The starting design is a 90-residue helical minibinder set against a helix-turn-helix transcriptional regulator from Bacillales.

Target sequence: MIYNLITQDTYEGVNTLAKEVKLRLRVLLAEKEWEQKDLVERTNLTNRAVSDLYNDKTKSYTKATLNELVQAFDVTDMNELFKIVETKDDVEDR

Starting binder sequence: SNLSPQERQIIKEEILYKALVKNLKDIFGVEDEFIANMLFDAFIVRAKKGDEQGALEELMEVLADKGVPHTEDSVKEFISKLLTVFRALN

Structure prediction before any mutation:
């Protein structure tokens, strides 16, 4: 029985498994070959809202905003719109 | 002048946002940019769709989630004042 080895590895693994939600908007825009203004024109979102979404400045998402994104990109699974990134607390923002 | 259609739309959005910030303070006593941004995003999308009931429901949900005291009548007053500005701009 190797309780100490299992406990050590599991304990260290838990410390490195922080999860964060990331919006895939830049990828979706690139796949459509859309600029931000194209999304504004095709939705009820404002120029500021789209800019904030694109630059990862949005801290909270309203249902209204999410519905606009789902419609614009014809999303059928929320994993197309969001992904979960597992980080070691060293998330790089671009 | 030489403002593009997009620049004109941004100015309208700023005017409406300022009206939202003022009424958020006047009606609810709140001066919080994150709360204002959430309420604005929900309001404008719903207003453009003519969905006043959806605006009422979602704005009440945001206020409740953020612990802001409110009543249905106070949120209706808030929305009514914003709709007046929205219609004047559009």
């Amino acid at each position: 029985m190797i309780y100490n080895l299992i406990t050590q590895d599991t304990y260290e693994g838990v410390n490195t498994l922080a999860k964060e939600v990331k919006l895939r908007l830049r990828v979706l825009l690139a796949e459509k070959e859309w600029e931000q203004k194209d999304l504004v024109e095709r939705t009820n979102l404002t120029n500021r809202a789209v800019s904030d979404l694109y630059n990862d400045k949005t801290k909270s998402y309203t249902k209204a905003t999410l519905n606009e994104l789902v419609q614009a990109f014809d999303v059928t699974d929320m994993n197309e719109l969001f992904k979960i990134v597992e980080t070691k607390d060293d998330v790089e923002d671009r | 002048s030489n403002l593009s259609p997009q620049e004109r739309q941004i100015i309208k959005e700023e005017i409406l946002y300022k009206a939202l910030v003022k009424n958020l303070k006047d009606i609810f006593g709140v001066e919080d940019e994150f709360i204002a941004n959430m309420l604005f995003d929900a309001f404008i999308v719903r207003a453009k769709k003519g969905d006043e009931q959806g605006a009422l429901e979602e704005l009440m949900e945001v206020l409740a989630d953020k612990g802001v005291p409110h009543t249905e009548d106070s949120v209706k007053e808030f929305i009514s004042k914003l709709l007046t500005v929205f219609r004047a701009l559009n």

The structures and binding effects described here all come from model predictions, and experiments might tell a different story.

The binder's first helix meets target N47 through Q6, I10 and E13, with E13 also resting on target T46. The second helix supplies most of the interface: F34 lies against target K59, M38 against S60 and T62, F40 and I44 against T46, V45 against N44, A64 and E68, and K48 against N44. Binder D41 and K49 form salt bridges with target R48 and E68, respectively. From the third helix, E58 hydrogen-bonds to the backbone of target K63 and A64.

## Step 1: E13T and M38K

Swapping E13T and M38K together is predicted to destabilize the complex severely. Binder E13 had hydrogen-bonded to both the side chain and backbone of target N47, while M38 lay across target S60 and T62. Threonine may be too short to reach, and lysine adds positive charge near target lysines, but the variant cannot be placed reliably and neither swap can be singled out. The starting design remains the baseline.

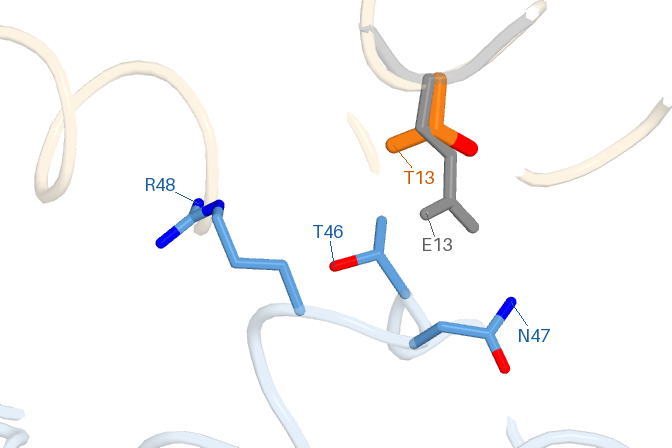
E13T with the variant overlaid on the earlier pose, showing the old side chain in gray, the new one in orange and target T46, N47 and R48 in blue. Throughout, dashed lines are the polar contacts of just the one model drawn; some don't hold up in repeat predictions, and the text doesn't count them.

## Step 2: E13L and R46K

With E13L and R46K, the prediction is again a large destabilization, and both are dropped. No dependable binding arrangement emerges. Binder R46 only grazed target K63 and A64, and lysine keeps its charge, so suspicion falls on leucine, whose side chain cannot replace the hydrogen bonds to target N47. The pairing leaves this unproven.

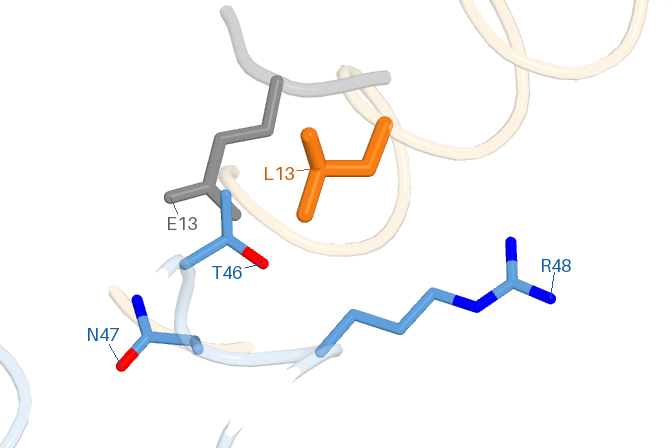
E13L beside target T46, N47 and R48.

## Step 3: F34E

F34E, in the second helix, is predicted to stabilize the complex greatly. The phenylalanine rested against target K59, whereas the glutamate hydrogen-bonds to the neighboring S60. An acidic side chain plausibly suits this polar loop better than an aromatic ring, since it can accept a bond from serine and complement the nearby lysine's charge. F34E enters the baseline.

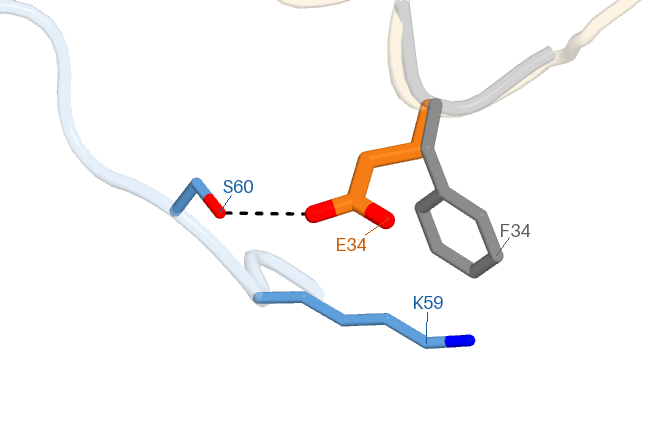
F34E next to target K59 and S60.

## Step 4: S1N and E14D

The pair S1N and E14D leaves predicted stability essentially unchanged. Binder position 1, at the tip of the chain, has no lasting contact with the target as either residue. In the first helix, D14 brushes target R48 where E14 had no steady partner, apparently too lightly to matter. Neither swap is kept.

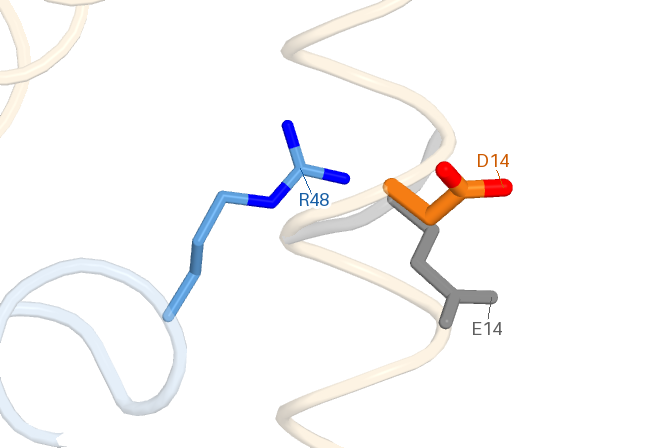
E14D with target R48.

## Step 5: Q6R

Q6R has no appreciable effect on the modelled stability of the complex. Arginine preserves this first-helix position's hydrogen bond to target N47 and also reaches target K37. Any benefit from the added packing may be offset by bringing two positive charges together. The baseline retains Q6.

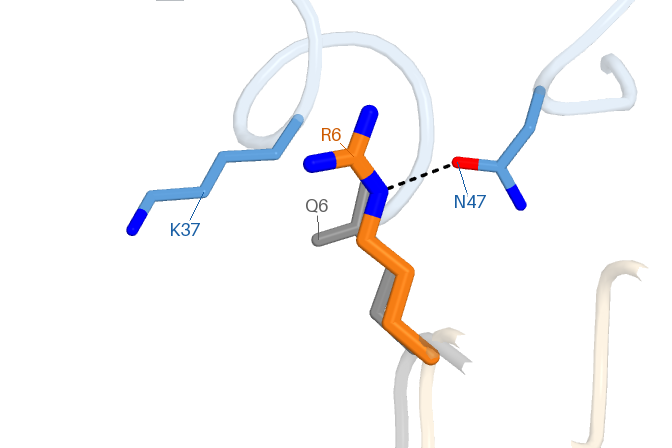
Q6R alongside target K37 and N47.

## Step 6: K48L

The swap K48L is predicted to destabilize the complex. Both side chains lie against target N44, so the contacts alone do not explain the loss. One possibility is that a flexible lysine with a charged tip suits this polar neighbor better than a branched hydrocarbon does. Binder K48 stays.

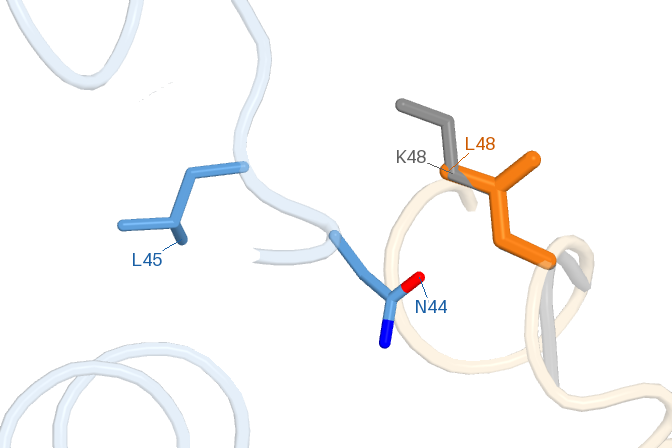
K48L near target N44 and L45.

## Step 7: V45W

A large predicted destabilization follows from V45W. Binder V45 sits among target N44, A64 and E68, where a loop and a helix come together, and with tryptophan there the binder no longer finds a credible position. The likely reason is that the large indole ring cannot fit the space that valine occupies. The swap is discarded.

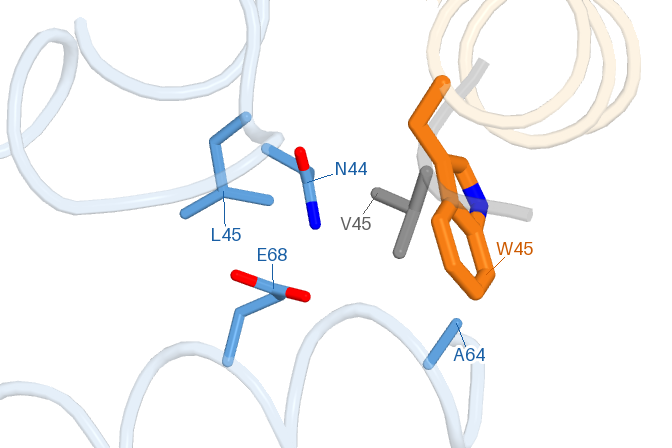
V45W with target N44, L45, A64 and E68.

## Step 8: T84I

T84I is predicted neither to stabilize nor to destabilize the complex. This fourth-helix position makes no sustained contact with the target before or after the swap. Elsewhere, binder V45 picks up a contact with target L45, to no evident benefit, and the baseline is unchanged.

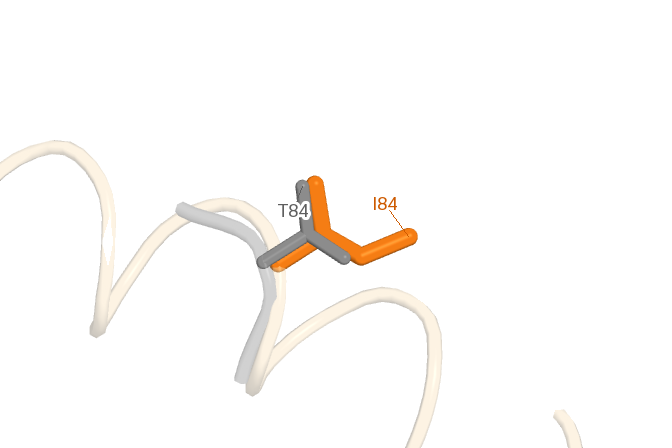
T84I, with no target residue near enough to be drawn.

## Step 9: M38F

On its own, M38F is predicted to destabilize the complex sharply. Phenylalanine keeps methionine's contacts with target S60 and T62 and adds Y61. However, binder E34 loses its hydrogen bond to target S60, and binder E58 no longer rests on target K63. The rigid ring seems to gain its extra contact by disturbing neighbors that flexible methionine accommodates. M38 is retained.

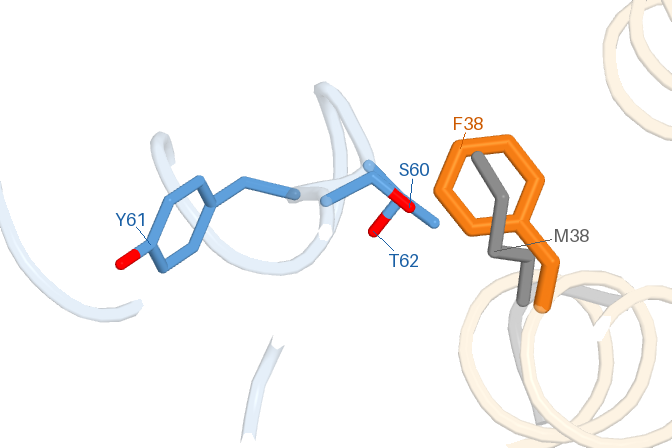
M38F against target S60, Y61 and T62.

## Step 10: R46Y

R46Y is predicted to stabilize the complex. Where arginine only skimmed target K63 and A64, tyrosine settles against A64, although binder K49 gives up its packing on target N44. The ring probably offers alanine's methyl group a better surface, and removing a positive charge near target K63 may also help. The baseline now carries F34E and R46Y.

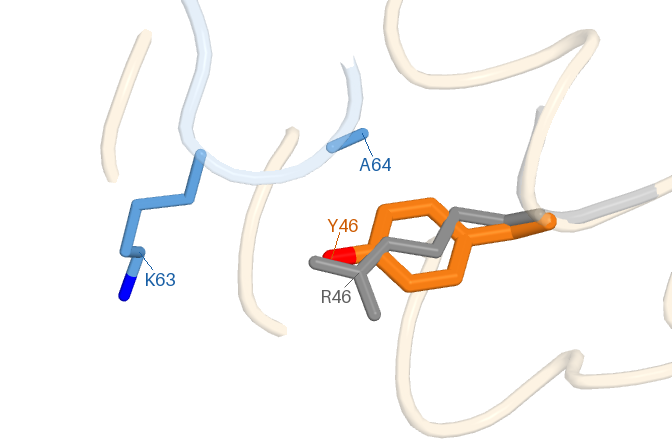
R46Y beside target K63 and A64.

## Step 11: I44V and A47S

Together, I44V and A47S bring a predicted stabilization. Binder V44 leans on target T46 just as isoleucine did, and binder position 47 has no regular target contact as alanine or serine. The contacts therefore give no clear explanation, and neither swap can take the credit alone. Both join the baseline.

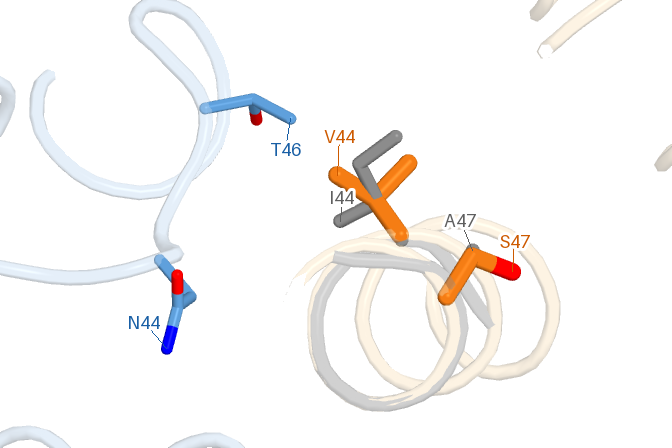
I44V and A47S with target N44 and T46.

## Step 12: E34N and K49H

Combining E34N with K49H is predicted to destabilize the complex. Binder N34 still hydrogen-bonds to target S60, while H49 trades lysine's salt bridge with target E68 for hydrogen bonds to N44 and E68 and packing on N44. Each swap removes a charge that faced an opposite one, which suggests that neutral hydrogen bonds are an incomplete substitute at one or both sites. Neither is adopted.

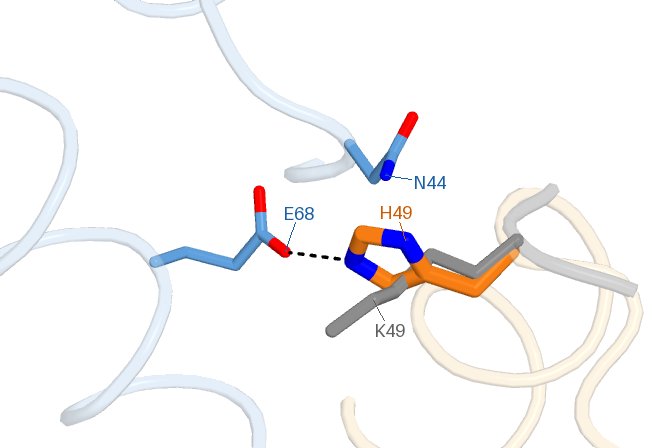
K49H near target N44 and E68.

## Step 13: V44A and V45I

Predicted stability holds about level with V44A and V45I. Alanine makes only glancing contact with target N44 and T46, whereas isoleucine adds target L45 and T65 to the partners valine had. Binder E13, E14 and F40 also gain contacts with target R48, including a salt bridge from E14. The wider set of contacts yields no net advantage, and the baseline keeps both valines.

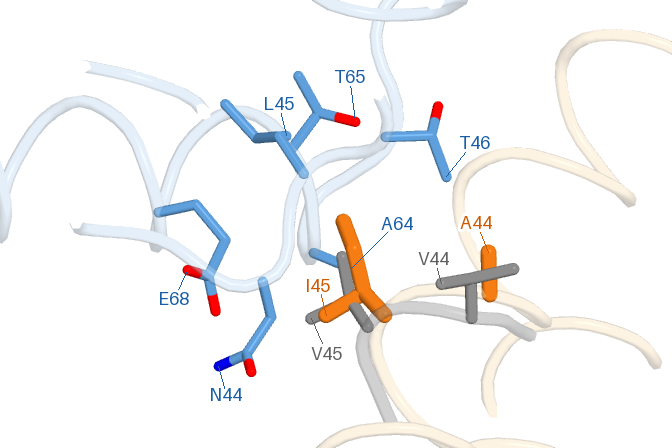
V44A and V45I among target N44, L45, T46, A64, T65 and E68.

## Step 14: V45I

V45I alone also makes no clear difference to predicted stability. Isoleucine again touches target L45 and T65 as well as N44, A64 and E68, so the site appears to tolerate an extra carbon without rewarding it. By comparison with step 13, V44A seems to cost little, at least beside I45. The swap is not carried forward.

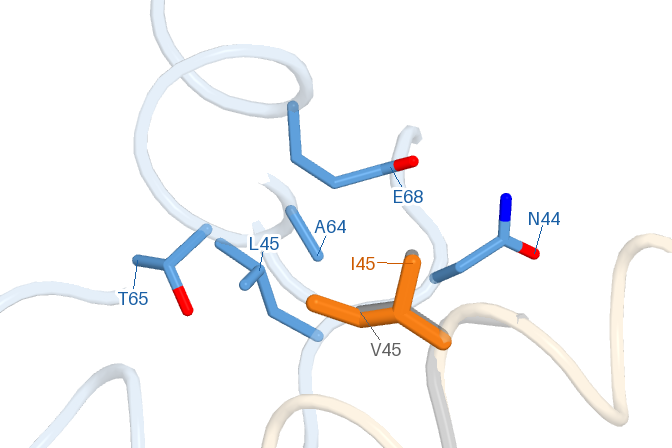
V45I with target N44, L45, A64, T65 and E68.

## Step 15: E34K and Y46F

E34K with Y46F is predicted to destabilize the complex strongly. Binder K34 loses the hydrogen bond to target S60 and finds no steady partner, while F46 still rests on target A64. Binder E58 shifts its packing from target T62 and K63 to A64. Repulsion between the new lysine and target K59 is a plausible cause, though loss of the tyrosine hydroxyl may contribute. Both swaps are set aside.

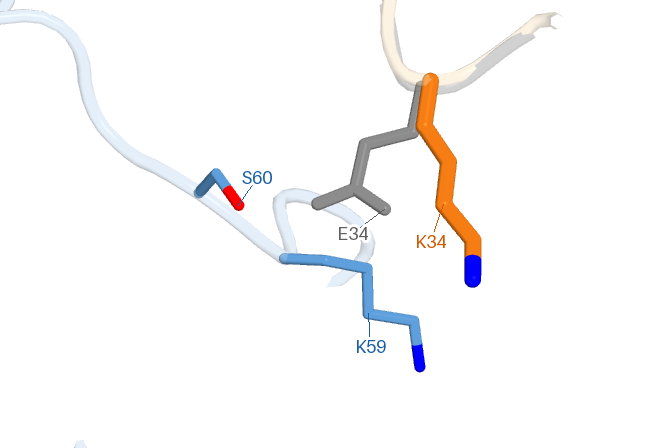
E34K next to target K59 and S60.

## Step 16: I10Y and E34V

For I10Y plus E34V, the prediction is a less stable complex. Binder Y10 lies on target N47 as isoleucine did, and V34 exchanges the hydrogen bond to target S60 for packing on K59, much like the original phenylalanine. This fits a preference for glutamate at position 34, although the tyrosine's share is unknown. The baseline stands.

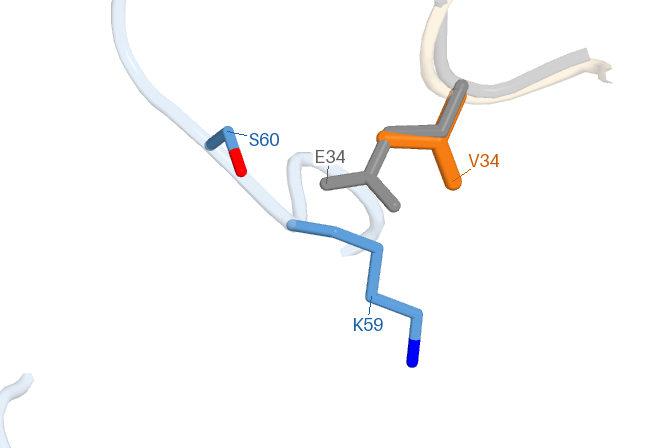
E34V beside target K59 and S60.

## The resulting design

The best design is the baseline from step 11, carrying F34E, I44V, R46Y and A47S. Its complex is predicted to be far more stable than the starting one, and its interface is modelled with confidence.

Final binder sequence: SNLSPQERQIIKEEILYKALVKNLKDIFGVEDEEIANMLFDAFVVYSKKGDEQGALEELMEVLADKGVPHTEDSVKEFISKLLTVFRALN

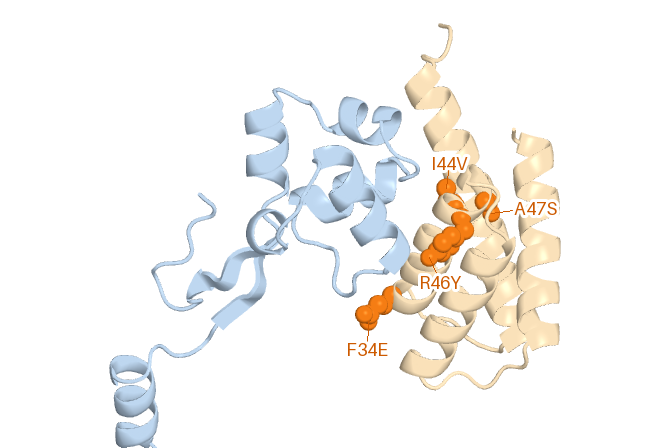
The whole final complex, with the target in pale blue, the binder in pale orange and side chains that differ from the start as orange spheres.

## What this target wants

The predictions favor an acidic side chain facing the target loop around K59 and S60. Glutamate at binder position 34 gives the largest gain, over phenylalanine, and variants with asparagine, valine or lysine there all fare worse, though each carries a second swap. Next to it, flexible M38 is preferred to phenylalanine over target S60 and T62, while binder E58 holds the backbone of target K63 and A64.

Along the rest of the second helix, the predictions favor a compact hydrophobic residue, valine or isoleucine, at position 45, and tyrosine over arginine at 46, against target A64. Binder F40 and V44 cover target T46, with the gain from V44 seen only together with S47. Lysine is preferred to leucine at binder position 48, and the salt bridge from K49 to target E68 appears worth keeping. On the first helix, Q6, I10 and E13 gather around target N47, where the hydrogen bonds from E13 look important, although it is only ever replaced in paired swaps.

The changes to avoid, by these predictions, are bulky aromatic rings at binder positions 38 and 45 and, probably, a positive charge at 34 or the loss of glutamate at 13. Extra contacts alone are a poor guide: Q6R and V45I add them with no predicted benefit, and M38F adds one while breaking others.